The target is a UPAR/Ly6 domain-containing protein from deer (Cervidae), possibly a single domain of it.

Target sequence: MILLPIVLMTLECFQCYRVNASGVCESRGGTCQTKENQQCFLRKIYEGGKLSYGHQGCSQLCIPMKLFNLNITVEYKCCQDSPLCNKF

Starting nanobody, numbered sequentially along the chain: QVQLQESGGGLVQAGGSLRLSCAASGSLSRIVLSGWYRQAPGKQRELVAAILEEDLTFYANSVKGRFTISRDNAANTVYLQMNSLKPEDTAVYYCNVIDDDDDYSEYSYWGQGTQVTVSS

Backbone model:
Amino acid sequence: MILLPIVLMTLECFQCYRVNASGVCESRGGTCQTKENQQCFLRKIYEGGKLSYGHQGCSQLCIPMKLFNLNITVEYKCCQDSPLCNKF
Amino acid sequence: QVQLQESGGGLVQAGGSLRLSCAASGSLSRIVLSGWYRQAPGKQRELVAAILEEDLTFYANSVKGRFTISRDNAANTVYLQMNSLKPEDTAVYYCNVIDDDDDYSEYSYWGQGTQVTVSS
Repeated sequence: MILLPIVLMTLECFQCYRVNASGVCESRGGTCQTKENQQCFLRKIYEGGKLSYGHQGCSQLCIPMKLFNLNITVEYKCCQDSPLCNKF
Repeated sequence: QVQLQESGGGLVQAGGSLRLSCAASGSLSRIVLSGWYRQAPGKQRELVAAILEEDLTFYANSVKGRFTISRDNAANTVYLQMNSLKPEDTAVYYCNVIDDDDDYSEYSYWGQGTQVTVSS
């Protein structure tokens, strides 16, 4: 009987509920493993053109975008090219 | 299982108004973003409006001043008030909700869409 290797189609991502402007996770941080149809995500919130806080994690159907409202910008990035690609 | 149900679409004359609703059925843990997207025939789906957990709102330039997104957390419902409608607003409108499960994962849910048709 030939054992076929199991190819794990998962990706390790940074997981942080709230990353501060200095890039430090203020919550209990860690990592998550992507599940079916997930990518790593990175969400940055800028206030007055300056980085204020962000979020990191695993997300299903992640869609990259930028949102603008007056003094606030929210940047969504998605990646799946390498482990921990969602660095802040 | 979470399902999103859009309502409020239809046919309206230019200059008119519609109010879209998106009600979530099932259990959501913590909604981090609710949004409305639209797709006209032959075009890519585009963001129309979004409201984040902190009640920060965002609008596409083409709808600023005419559309208002809002949310009723008790009813798990997000709304899009569309005023001063134009024929170029004609599209299928989709509701999107991003929920943060307490397992450190975000899950994105989409409704099936509601048609908005603005006649000249």

The structures and binding effects described here are computed predictions, plausible but not measured.

The first candidate carries D103L in the binder's CDR3 and scores level with the starting design. Neither settles into a reliable position on the target, so there are no contacts to compare. Exchanging this acid for a hydrophobic side chain is not enough to define an interface, and the starting design remains the template.

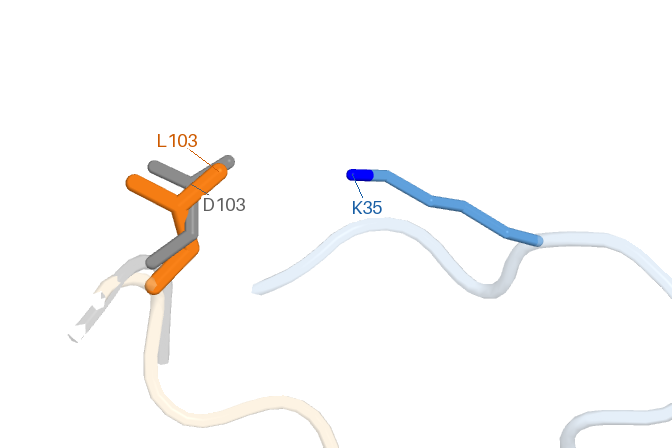
D103L near target Lys35, with the old side chain in gray, the new one in orange and the target in blue. Throughout, dashed lines are the polar contacts of just the one model drawn; a bond that most other predictions lack is treated as absent in the text.

With D100R and S105T together in CDR3, the candidate is predicted to bind far more tightly. A defined complex appears, in which binder Arg100 lies against target Tyr17 and binder Thr105 against target Cys58. Arginine's long, flat-ended side chain suits an aromatic ring, although here it also brings a positive charge near target Arg43. Neither substitution can take the credit alone. Both go into the new template.

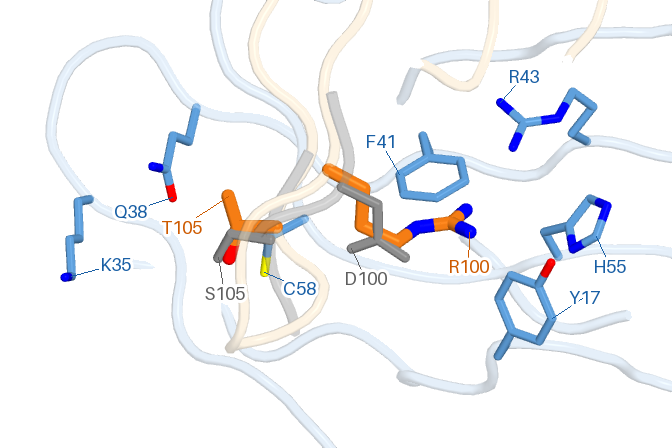
D100R and S105T among target Tyr17, Phe41, Arg43 and Cys58.

Pairing F58L in CDR2 with R100W in CDR3 gives a candidate that scores far below the template. Binder Phe58 had nestled among target Leu67, Phe68, Asn69, Ile72 and Val74, and binder Arg100 had rested on target Tyr17; now the nanobody has no dependable placement. Leucine may underfill the largely hydrophobic patch, or tryptophan may fit poorly where a flexible arginine sat. The pair does not separate these possibilities.

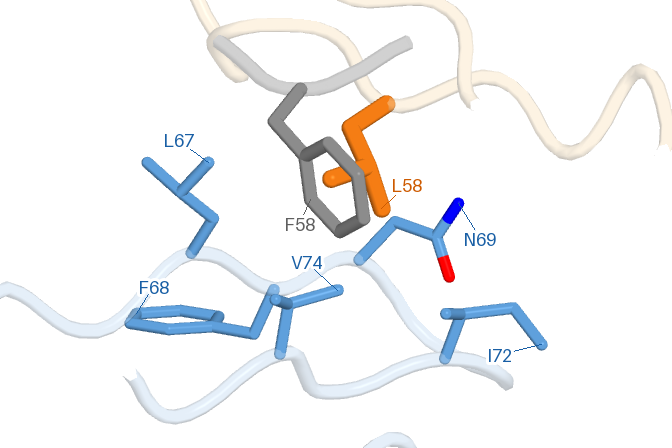
F58L beside target Leu67, Phe68, Asn69, Ile72 and Val74.

L56T, in CDR2, scores above the template. Threonine keeps the contact that leucine made with target Ile72. Elsewhere, binder Ala50 gains contact with target Leu67, while binder Tyr104 leaves target Gln15. A shorter side chain may let CDR2 sit more snugly against the hydrophobic patch, though that is an inference from small shifts. This candidate becomes the template.

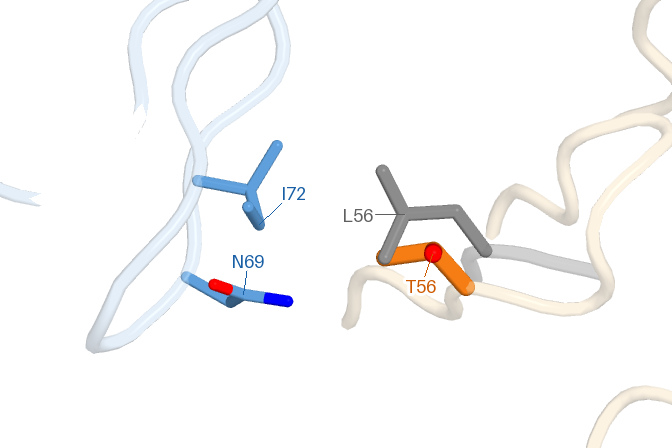
L56T next to target Asn69 and Ile72.

Combining T56V with the CDR3 substitution Y107F leaves predicted binding essentially unchanged. Each replacement removes a hydroxyl and roughly preserves shape: binder Val56 still meets target Ile72, and binder Phe107 still lies on target Gln60. Binder Glu106 loses its hydrogen bond to target Tyr76 without an evident net cost. Neither hydroxyl looks essential, and the template keeps Thr56 and Tyr107.

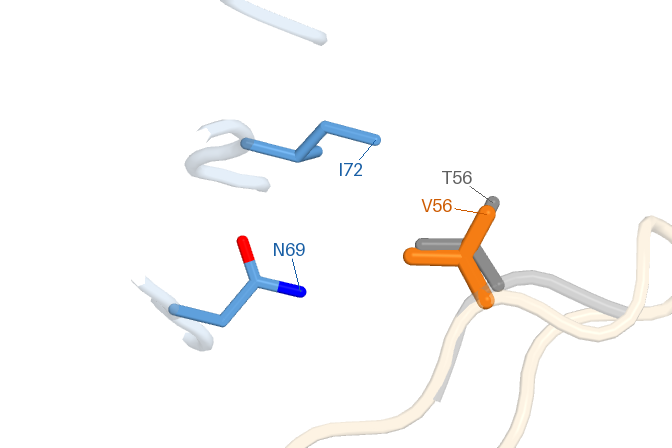
T56V next to target Asn69 and Ile72.

The candidate with T105N in CDR3 is predicted to bind much more weakly. In the template, binder Thr105 only grazes target Gln38 and Cys58, and asparagine is just as loosely engaged with target Gln15, Cys32 and Cys58. Next door, binder Glu106 trades a backbone hydrogen bond to target Ser59 for simple contact. The light side-chain contacts hardly explain so large a drop; β-branched threonine may help hold this stretch in an extended shape that asparagine supports less well.

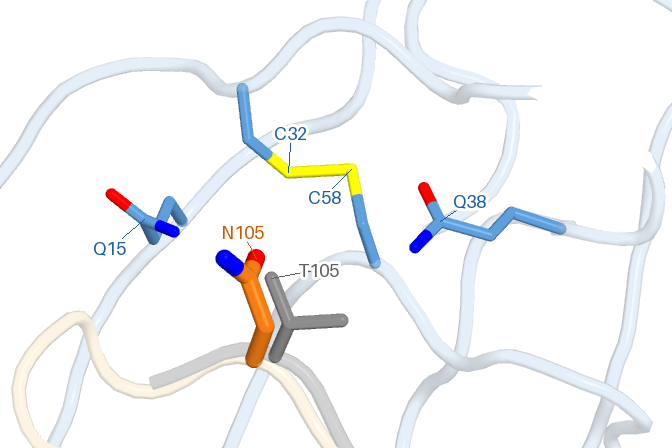
T105N among target Gln15, Cys32, Gln38 and Cys58.

R30Y, in CDR1, scores about the same as the template. Binder Arg30 merely brushes target Tyr17, and the tyrosine replacing it finds no lasting partner. Binder Leu33 also slips off target Met65. Position 30 appears too peripheral for an aromatic ring to help, and the substitution is not kept.

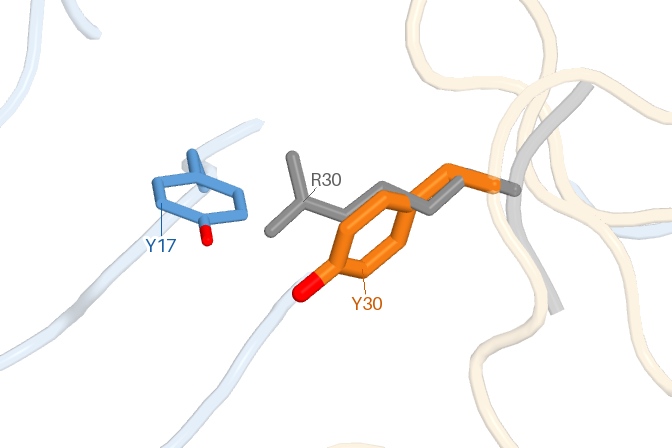
R30Y near target Tyr17.

Shortening a CDR3 acid with E106D puts the candidate far below the template. Binder Glu106 lies against target Phe41, forms a salt bridge with Arg43 and hydrogen-bonds to Tyr76, while backbone hydrogen bonds tie it to target Cys58, Ser59 and Gln60. Aspartate retains the hydrogen bonds and the Phe41 contact, and adds contact with Ser59, but the salt bridge is gone. With the backbone held in place, a side chain one methylene shorter apparently cannot deliver its charge to target Arg43.

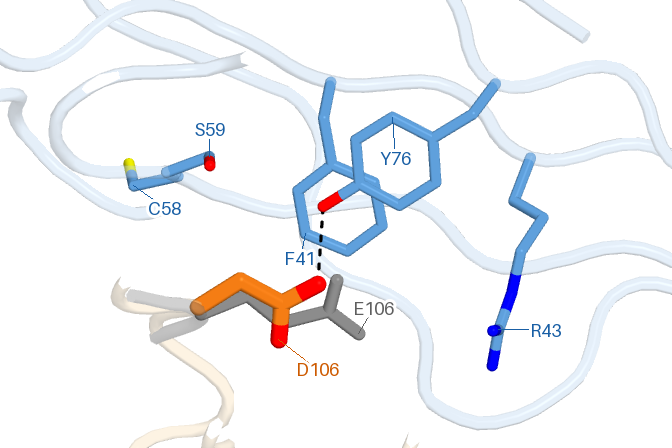
E106D with target Phe41, Arg43, Cys58, Ser59 and Tyr76.

F58W enlarges the CDR2 aromatic, and predicted binding is far weaker. The phenyl ring had fitted against target Leu67, Phe68, Asn69, Ile72 and Val74, whereas the tryptophan candidate cannot be placed with confidence. This single substitution shows that aromatic character is not sufficient here. The wider indole probably does not fit the available space.

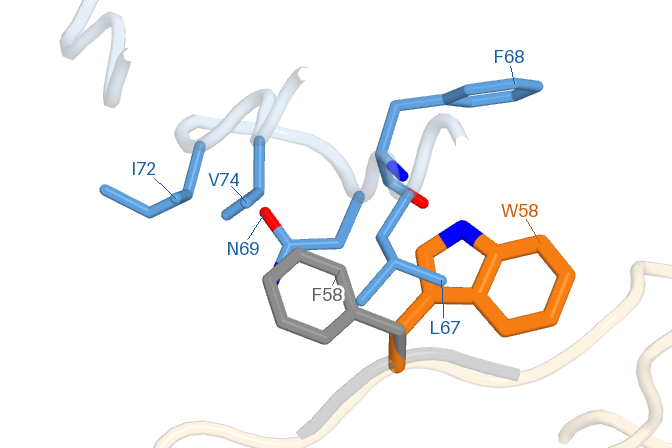
F58W laid onto the template's pose, with target Leu67, Phe68, Asn69, Ile72 and Val74.

A candidate bearing E106F and S108D, both in CDR3, scores far below the template. No reliable complex remains. Phenylalanine cannot reproduce the salt bridge from binder Glu106 to target Arg43. Binder Ser108 had touched target Leu61 and paired backbones with Gln60, so aspartate would put a charge beside a hydrophobic side chain. Either substitution could be harmful, and their shares are unresolved.

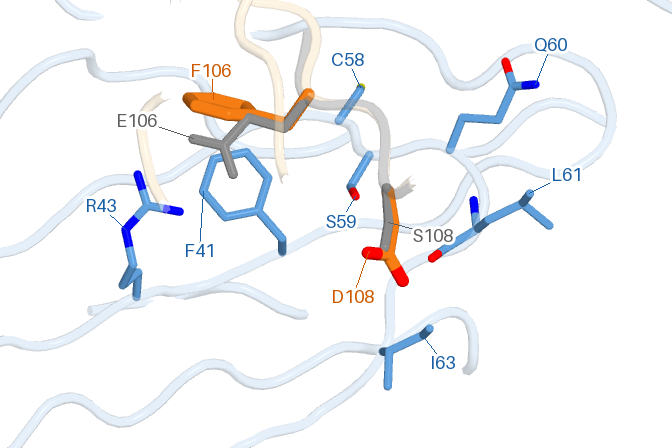
E106F and S108D laid onto the template's pose, with target Phe41, Arg43, Gln60, Leu61 and Ile63.

With F58M alone in CDR2, the candidate is predicted to bind far more weakly. Methionine still reaches target Leu67 and Val74 but gives up Phe68, Asn69 and Ile72. The loss spreads along the loop, as binder Ala50 parts from target Leu67 and binder Thr56 from target Ile72. A slim, flexible chain seems unable to replace the broad face of a ring. Taken with the tryptophan result, this suggests a site closely matched to phenylalanine.

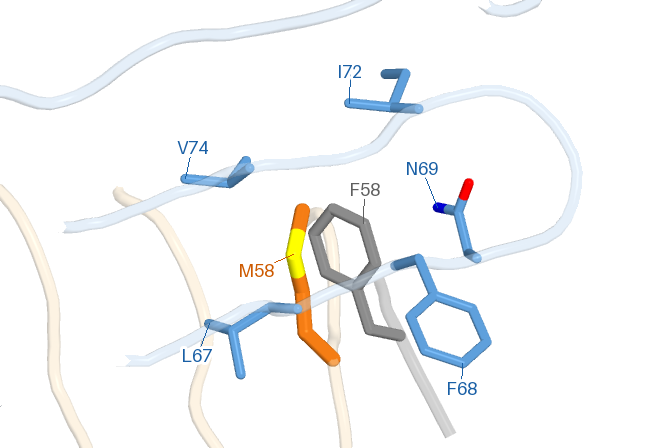
F58M beside target Leu67, Phe68, Asn69, Ile72 and Val74.

S108F, in CDR3, scores far above the template. The backbone hydrogen bond to target Gln60 survives, and where serine touched only target Leu61, the ring also covers Cys62, Ile63, Met65 and Tyr76. Binder Val32 now meets target Arg43, binder Leu52 meets target Val74, and binder Ile98 meets target Met65, which binder Leu33 releases. Phenylalanine likely buries a hydrophobic surface that serine left open, helping the other loops settle. This candidate is the new template.

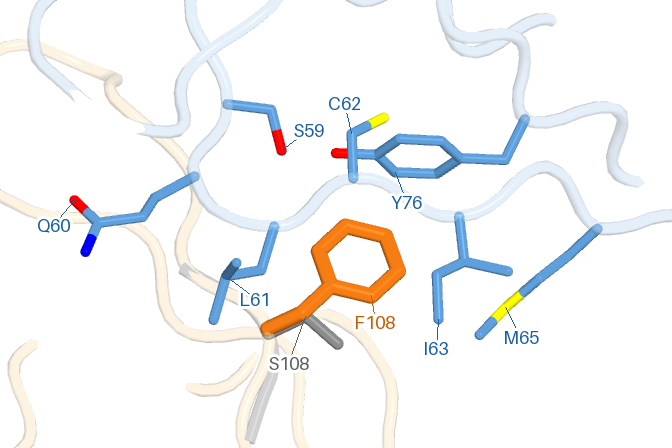
S108F with target Gln60, Leu61, Cys62, Ile63, Met65 and Tyr76.

Lengthening a CDR3 acid with D102E makes no appreciable difference to predicted binding. Neither aspartate nor glutamate holds a steady contact with the target, so the side chain probably faces solvent. Binder Tyr37 picks up a contact with target Met65, to no clear benefit, and the template stands.

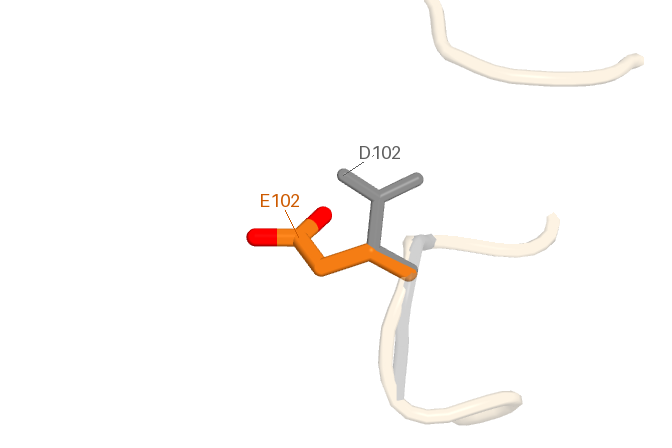
D102E, with no target residue close enough to be drawn.

The double substitution D103G and Y104G in CDR3 scores on a par with the template. Binder Asp103 had a backbone hydrogen bond with target Gln15, and binder Tyr104 lay on target Tyr17. The glycines only skim the surface, Gly103 at target Gln15 and Gly104 at target Gln15, Phe41 and Cys58. Meanwhile binder Arg100 gains a hydrogen bond to the backbone of target Tyr17, which may offset the losses. These side chains seem dispensable as a pair, but the glycines are not carried forward.

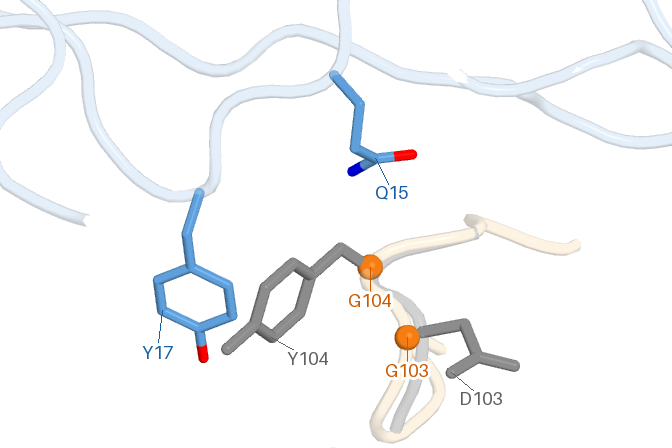
D103G and Y104G near target Gln15 and Tyr17.

When D102E is combined with E106D, the candidate is predicted to bind much more weakly. Binder Glu102 again has no steady partner. Binder Asp106 keeps its hydrogen bonds and touches target Phe41, Ser59 and Tyr76, but misses the salt bridge to Arg43. Binder Val32 also leaves target Arg43 and binder Ile98 leaves target Tyr76, while binder Leu33 regains target Met65. Since D102E alone is neutral and E106D was costly earlier, the shortened acid is the likely cause, even with binder Phe108 present.

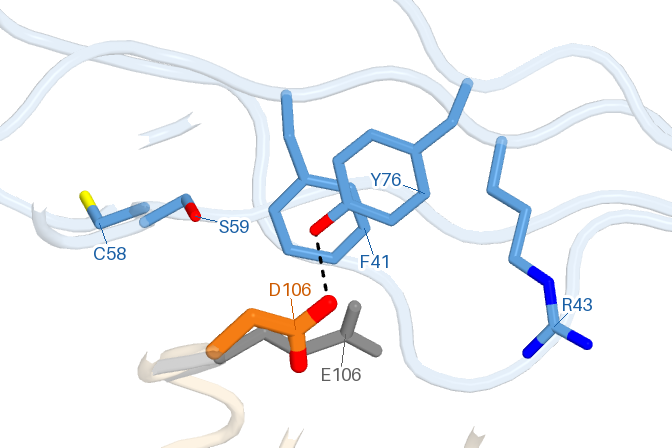
E106D with target Phe41, Arg43, Cys58, Ser59 and Tyr76.

V32R in CDR1, together with F108I in CDR3, scores far below the template. Binder Val32 had rested against target Arg43; arginine hydrogen-bonds to target His55 but sets another positive charge beside Arg43. Binder Ile108 keeps the backbone bond to target Gln60 and contact with Cys62 and Tyr76, yet loses Leu61, Ile63 and Met65. Binder Leu33, Leu52 and Ile98 lose hold of target Leu67, Val74 and Met65, respectively. Charge repulsion and reduced hydrophobic coverage are both plausible causes, and neither is isolated.

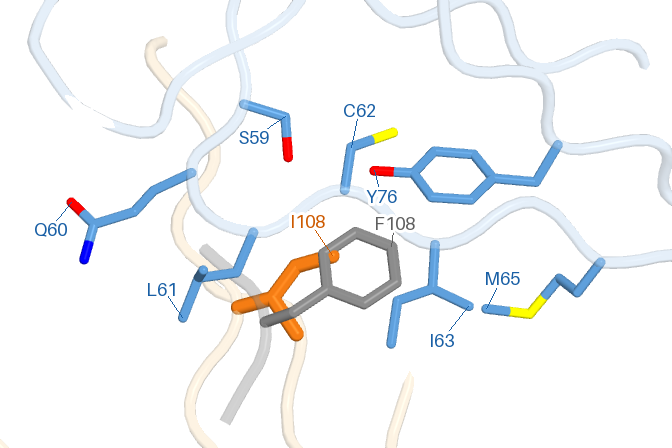
F108I with target Gln60, Leu61, Cys62, Ile63, Met65 and Tyr76.

For E106F on its own, predicted binding is far weaker. The ring touches target Phe41 and Ser59, and the backbone still pairs with Cys58 and Gln60, but the salt bridge to Arg43 and the hydrogen bonds to Ser59 and Tyr76 disappear. Binder Leu33 and Tyr37 gain contact with target Tyr76 and Met65, while binder Val32, Leu52 and Arg100 part from target Arg43, Val74 and Tyr17. Aspartate offers charge without length and phenylalanine offers bulk without charge, so this site appears to need both glutamate's charge and its reach.

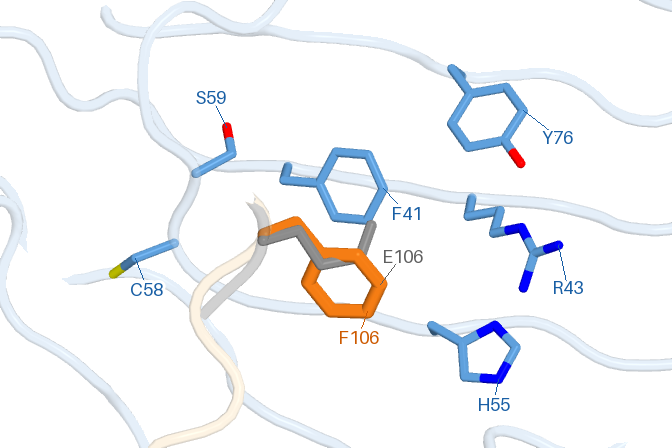
E106F with target Phe41, Arg43, His55, Cys58, Ser59 and Tyr76.

The best design overall carries L56T, D100R, S105T and S108F. It has a confidently modelled interface and is predicted to bind far more tightly than the starting nanobody.

Final sequence: QVQLQESGGGLVQAGGSLRLSCAASGSLSRIVLSGWYRQAPGKQRELVAAILEEDTTFYANSVKGRFTISRDNAANTVYLQMNSLKPEDTAVYYCNVIDRDDDYTEYFYWGQGTQVTVSS

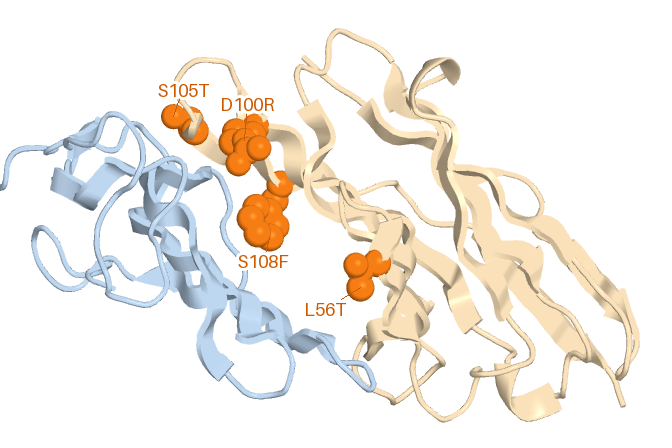
The final complex, with the target in pale blue, the binder in pale orange and the side chains that differ from the start as orange spheres.

Against this target, the predictions favor a CDR3 whose backbone pairs with the target strand from Cys58 to Gln60, with glutamate at binder position 106 reaching target Arg43. They also favor a phenylalanine on each of two hydrophobic surfaces: binder Phe108 over target Leu61, Ile63, Met65 and Tyr76, and binder Phe58 against target Leu67, Phe68, Ile72 and Val74. In support, binder position 105 prefers threonine to asparagine, and position 56 suits a small β-branched residue beside target Ile72. Binder Arg100 on target Tyr17 is worth retaining, although its contribution is never isolated.

The predictions argue against shortening the acid at binder position 106 or making it aromatic, and against methionine or tryptophan at binder position 58. Leucine at 58, tryptophan at 100, arginine at 32, and aspartate or isoleucine at 108 are suspect, but appear only in paired substitutions. Binder positions 30 and 102 to 104 tolerate the changes tried and look like the freest places to vary.